Reading the interface between a minibinder and an MmcQ/YjbR family protein

The target is an MmcQ/YjbR family DNA-binding protein from Bacteroidales, or possibly one domain of it. The site consists mainly of strands and neighboring loops, with a mixture of aromatic, aliphatic and charged side chains.

Target sequence: MDIEALRDYCLSKGLATECFPFDETTLVFKVGSKMFAWVDLENPEWVILKSDPDEAIDLRDRYADILPAYHMNKKHWIQVRLEGGVPARVLKELVDCSYRLVIAKMTRKERMSLFPDGKYF

Starting minibinder, 71 residues: PPPAFLGPGGHPSNEFYRELYQELKKMRFKNADEFFAAVEEFARRNGFAGRIDEIKEMMQAKVYKVLKAQQ

A model of the two together, with the target as the first chain:
Amino acid sequence: MDIEALRDYCLSKGLATECFPFDETTLVFKVGSKMFAWVDLENPEWVILKSDPDEAIDLRDRYADILPAYHMNKKHWIQVRLEGGVPARVLKELVDCSYRLVIAKMTRKERMSLFPDGKYF
Amino acid sequence: PPPAFLGPGGHPSNEFYRELYQELKKMRFKNADEFFAAVEEFARRNGFAGRIDEIKEMMQAKVYKVLKAQQ
């Protein structure tokens, strides 16, 4: 799965947006105010995703192309090599997990503001 | 918060993050803890004391690049 396919998949998520908050090289995918995926366009072979701590341990044991996000020890961020040994289906599941983890950390008020029909996302 | 630093819903704007990142690039940090302490100080000084966790989470995207550039 290449970076363009990753971008398309991230933007397919409900209320997902892309931005360059810091400079022209840091591509961030957000739901509301919260980042669920990002790419350094100077090192575009990696996507950075939020992961559950226990699942991150399993993922890193199972896939050589999944590493801890270097210097990102809070919130258990992982880095996943694009176009490597991680199947596209698995990468899409990891994006979904990151997206859901970010939404789960929102207050009920913030979730209702983003999703006023009360439907889960 | 300064008006340029306010985004939708009172969240920090892209201008806030750009200014924060420029300030951090001018500093030297021994480790990630010092980096995030500087992030917190900038956030408080600019009226975002109630959003420090949000801002620190966003700055995860830059901690590695800043620390590595000081090697």

All structures here are computer models, and their effects on binding are predicted rather than measured. Each mutant is built on and compared with the incumbent, the best design so far. Residues belong to the binder unless labelled as the target's.

1. Q: Would Y64N help or hurt the predicted interaction? A: Neither, really, and it is set aside. In helix 3, Y64 lies against target Y70 and H71. Asparagine keeps the H71 contact and hydrogen-bonds to the backbone of target Y70 and M72, perhaps compensating for the missing ring.

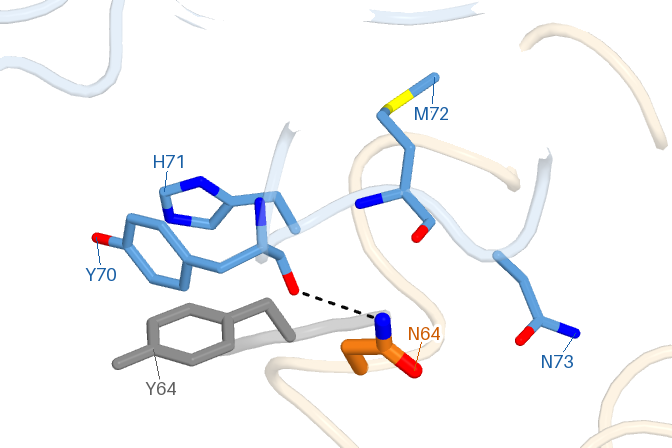
Y64N beside target Y70, H71, M72 and N73, with the old side chain gray, the new one orange and target residues blue. The close-ups each come from a single predicted structure, whose polar contacts are dashed; only those that persist from model to model count as bonds in the text.

2. Q: In your opinion, does K62V push predicted affinity up or down? A: Up, giving a new incumbent. This helix 3 lysine touches target F22 and hydrogen-bonds to target T26; valine keeps only the F22 contact. Meanwhile Y21 and K65 engage target D23, although K65 loses its salt bridge to target E42. A compact hydrophobic group may suit the phenyl ring while leaving room for neighbors.

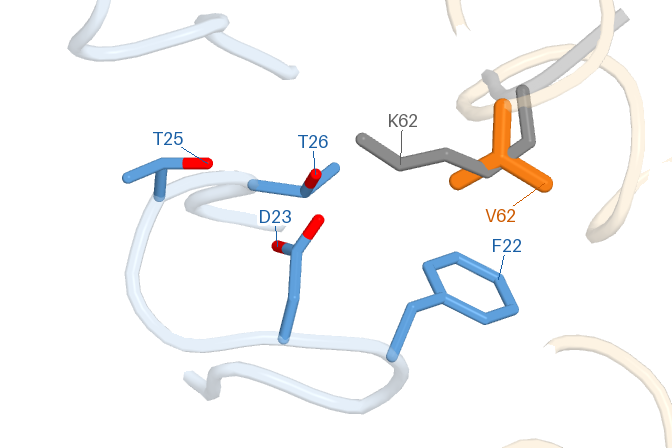
K62V with target F22, D23, T25 and T26.

3. Q: Could R51Y cost the binder some grip? A: No, the predicted grip tightens, and Y51 joins the incumbent. Neither residue at this loop position touches the target consistently, and M58 loses contact with target P21, so the contacts do not explain the gain.

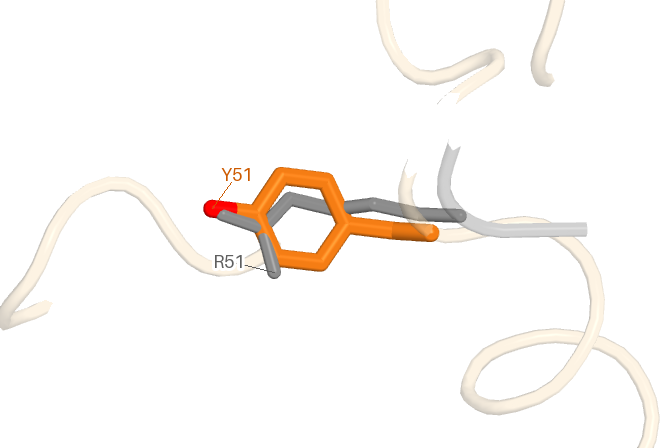
R51Y, with no target residue close enough to draw.

4. Q: Verdict on E57R? A: Strongly detrimental to predicted binding, and rejected. From helix 3, E57 forms a salt bridge with target K50 and both touches and hydrogen-bonds to target W77. Arginine loses these interactions and brings positive charge near target K34. This lysine-rich patch apparently calls for an acid.

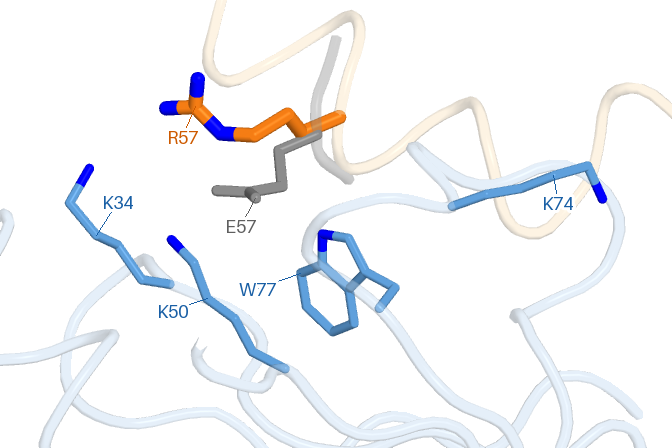
E57R with target K34, K50, K74 and W77.

5. Q: True or false: Y21L with Y64L would cost some binding. A: True; predicted binding falls, and the incumbent stays. In helix 1, Y21 rests against target F22 and D23, hydrogen-bonding to the latter, whereas leucine reaches only F22. L64 keeps target Y70 but loses H71. Either could contribute, though the earlier tolerance of Y64N casts more suspicion on position 21.

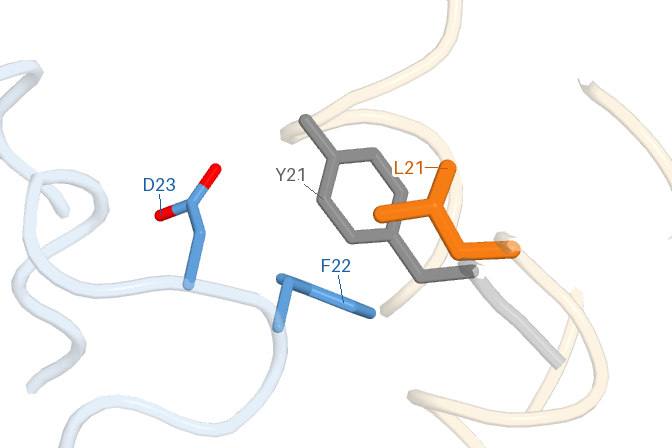
Y21L with target F22 and D23.

6. Q: Is N14D with V62Q expected to enhance or reduce affinity? A: Expected to reduce it sharply, so neither is kept. In helix 1, D14 exchanges contact with target P21 for a salt bridge to target K30. Q62 still touches target F22 and restores the hydrogen bond to target T26, but K65 loses target D23. New polar bonds may not repay the cost of shedding water; the blame cannot be divided.

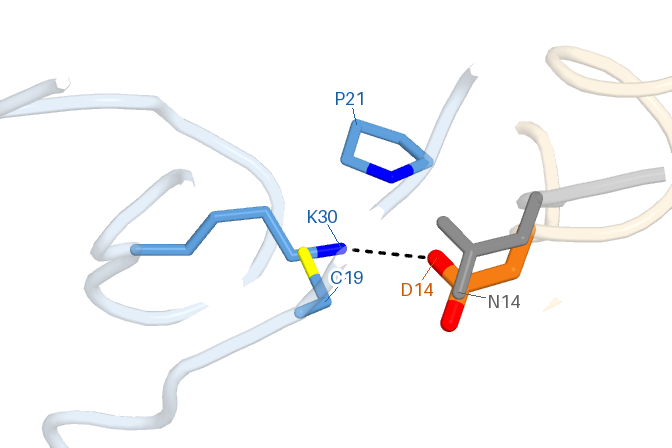
N14D with target C19, P21 and K30.

7. Q: Would E57D with A61M help or hurt the predicted interaction? A: Hurt, badly, and the pair is dropped. D57 loses target K50 and W77 and only grazes target M35. In helix 3, A61 sits against target M35 and W38; methionine also reaches target F22, T26 and V28. Its bulk may displace the helix, which would fit K65 losing target D23 and T26, but neither mutation is isolated.

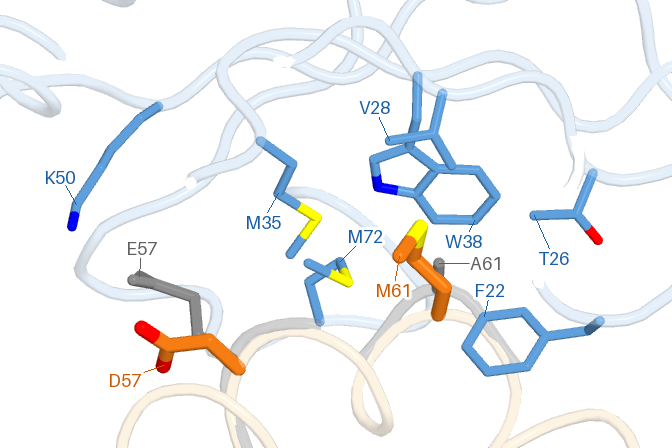
A61M and E57D with target F22, T26, V28, M35, W38 and K50.

8. Q: Do you think Y21E with A61G moves predicted affinity up or down? A: Far down, and the incumbent stands. The mutant cannot be placed reliably on the target, so its contacts are unknown. Plausibly, glutamate removes a ring from target F22 and repels target D23, while glycine destabilizes the helix and removes the methyl facing target M35 and W38.

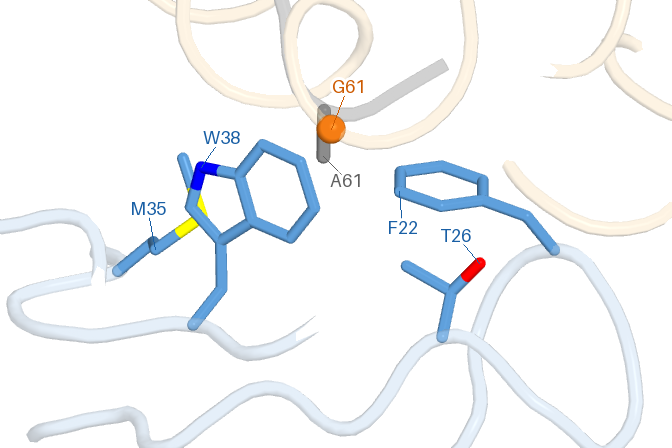
A61G with target F22, T26, M35 and W38.

9. Q: Could Y64I with K65P cost the binder some grip? A: Yes, the predicted grip loosens greatly, and both are discarded. I64 preserves contact with target Y70 and H71. K65, in helix 3, forms salt bridges to target D23 and D40 and hydrogen bonds to target T25 and T26; proline merely touches H71. Losing that network and inserting a helix breaker makes K65P the likelier cause.

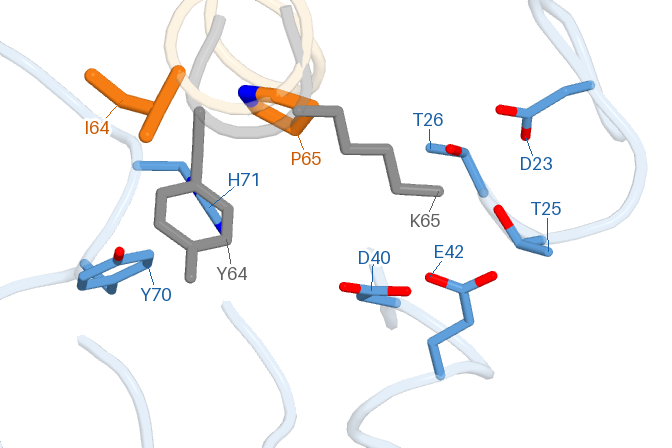
K65P and Y64I with target D23, T25, T26, D40, Y70 and H71.

10. Q: Verdict on N14Y with Y21F? A: Detrimental in the prediction, so the incumbent remains. Y14 adds target C19 to the existing P21 contact. F21 still meets target F22 and D23 but lacks the hydroxyl that bonds to D23. The missing bond or the bulk at 14 could be responsible.

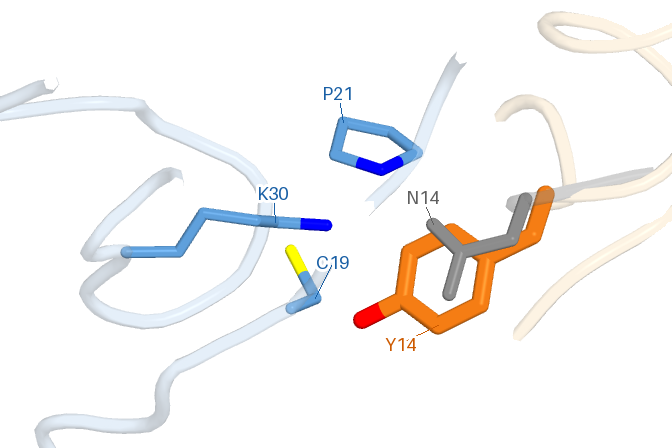
N14Y with target C19, P21 and K30.

11. Q: True or false: Q60F would cost some binding. A: False; predicted binding is about the same, and Q60 stays. This helix 3 glutamine touches target M72 and N73 and hydrogen-bonds to the N73 backbone. Phenylalanine just brushes target W38, suggesting those contacts are dispensable.

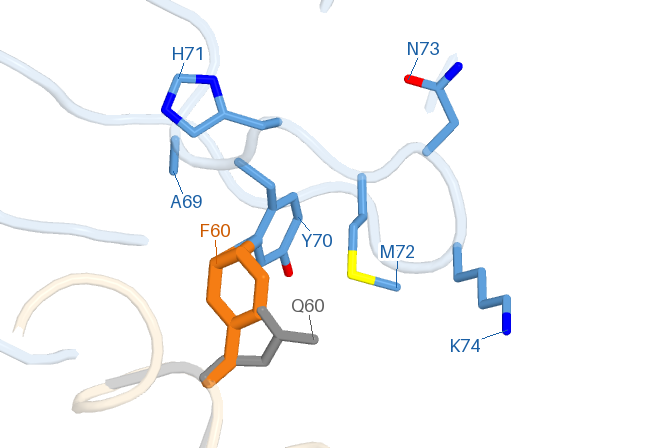
Q60F with target Y70, H71, M72 and N73.

12. Q: Is E57D with Q60S expected to enhance or reduce affinity? A: Expected to enhance it, and both enter the incumbent. D57 loses the hydrogen bond to target W77 but keeps contact with its ring, retains the salt bridge to target K50 and adds target K75. S60 keeps target M72 and releases N73. Shorter side chains may let the helix settle better, though neither earns sole credit. Aspartate is evidently workable here, which points toward A61M in mutant 7.

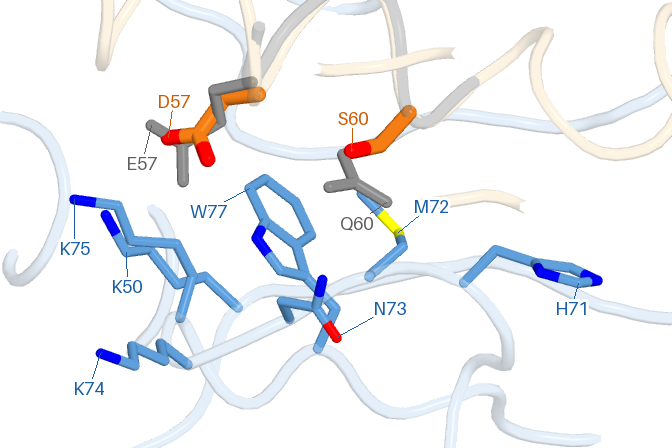
E57D and Q60S with target K50, M72, N73, K75 and W77.

13. Q: Would L6I with F42Y help or hurt the predicted interaction? A: Neither, really, so they are left out. These conservative mutations, in strand 1 and helix 2 respectively, have no lasting target contact before or after. Added contacts elsewhere, including A61 with target M35, bring no clear benefit.

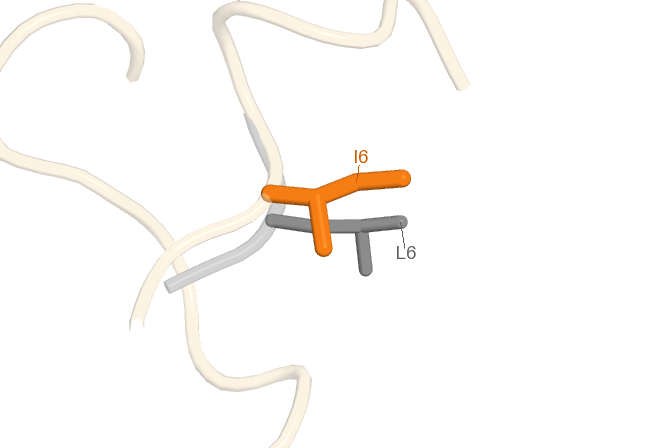
L6I, with no target residue close enough to draw.

14. Q: What is your view: does G50D send predicted affinity up or down? A: Neither direction, it seems, and G50 stays. Neither residue engages the target consistently from this loop, so the new charge apparently finds no partner there.

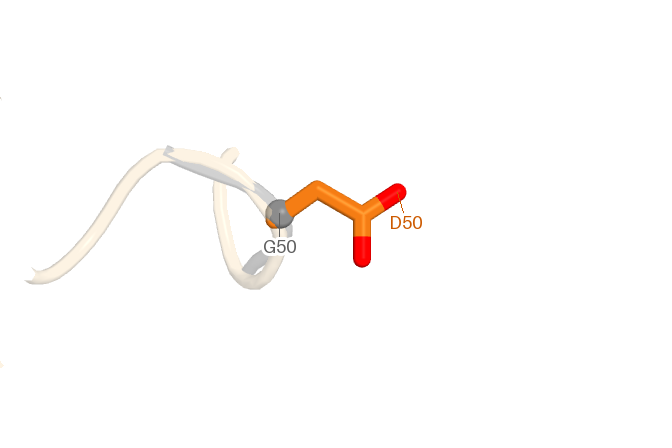
G50D, with no target residue within drawing range.

15. Q: Could V66I cost the binder some grip? A: No, the predicted grip stays much as before, and the incumbent is unchanged. Neither side chain at this helix 3 position makes steady contact with the target. F36, K56 and S60 pick up target N73, without evident reward.

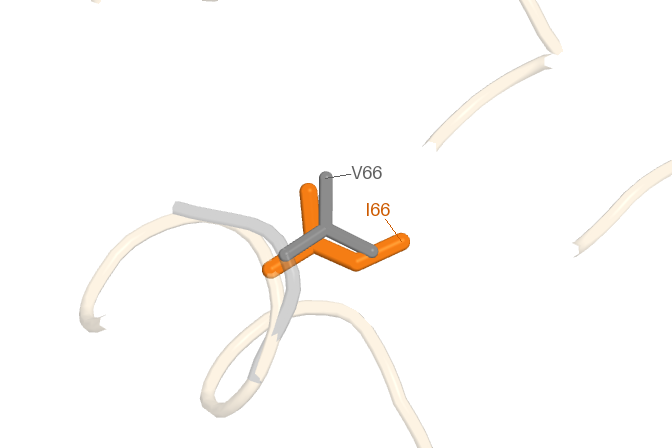
V66I, with no target residue near enough to show.

16. Q: Verdict on H11L? A: Predicted to be detrimental, and rejected. In strand 2, H11 touches and hydrogen-bonds to target S33. Leucine keeps the contact but its side chain cannot hydrogen-bond, suggesting that this serine favors a polar partner.

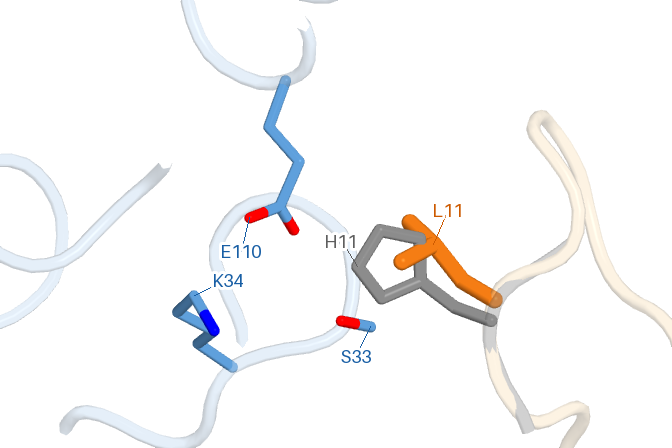
H11L with target S33, K34 and E110.

17. Q: True or false: R18S with Y64K would cost some binding. A: False; predicted binding is roughly retained, though neither is adopted. In helix 1, R18 hydrogen-bonds to the backbone of target F20, while serine only skims target P21. Y64 now touches target W38, D40 and H71 and hydrogen-bonds to D40; lysine keeps only H71. Both positions seem forgiving, unless their effects cancel.

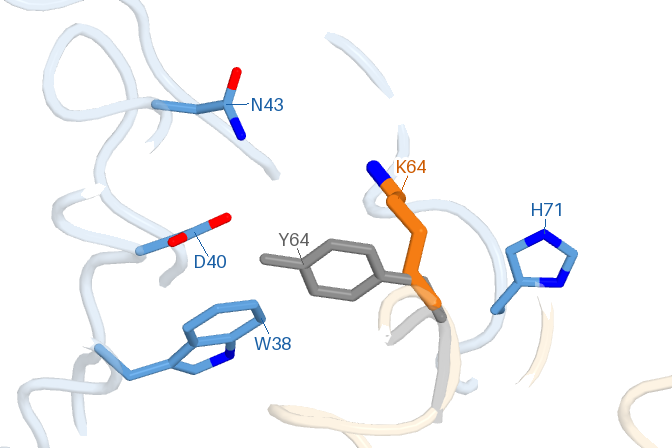
Y64K with target W38, D40, N43 and H71.

18. Q: Is Y21S expected to enhance or reduce affinity? A: Expected to reduce it greatly, so Y21 stays. In this incumbent, tyrosine lies against target F22 and D23. Serine reaches only F22, and M58 loses target V28. A hydroxyl alone seems insufficient: the ring's reach and surface probably matter.

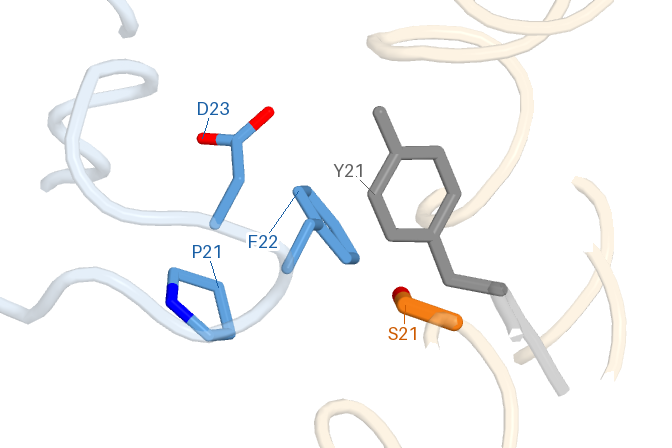
Y21S with target P21, F22 and D23.

The best design is mutant 12, carrying R51Y, E57D, Q60S and K62V. It is predicted to bind far better than the start, with a confidently modelled interface.

Final sequence: PPPAFLGPGGHPSNEFYRELYQELKKMRFKNADEFFAAVEEFARRNGFAGYIDEIKDMMSAVVYKVLKAQQ

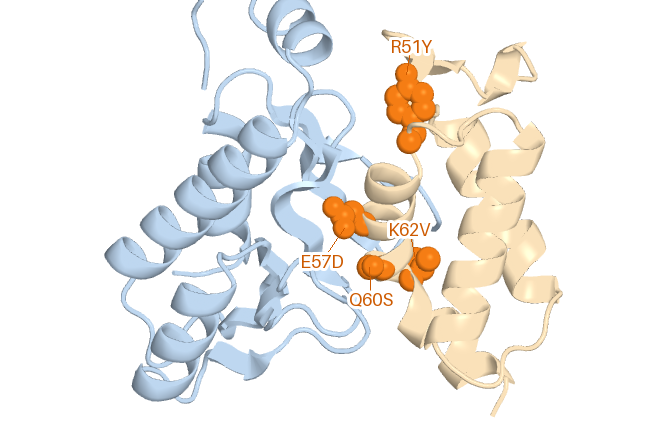
The final complex, with the target pale blue, the binder pale orange and side chains that differ from the start as orange spheres.

The predictions favor a hydrophobic cluster around target F22, supplied by Y17, Y21, M58, M59 and V62. Tyrosine is preferred at 21 and valine over lysine at 62, while alanine suits 61, against target W38. Around this cluster, they favor an acid at 57 for target K50, lysine at 65 for target D23 and D40, and a hydrogen-bonding residue such as histidine at 11 for target S33. Serine at 60 is favored together with D57, and Y51 helps for reasons the contacts do not reveal. Positions 60 and 64 tolerate variety, as 18 may.

The predictions argue against positive charge at 57, a small side chain at 21 and leucine at 11. On the less certain evidence of paired mutations, they also discourage methionine or glycine at 61, proline at 65 and polar bonds gained at the expense of existing packing.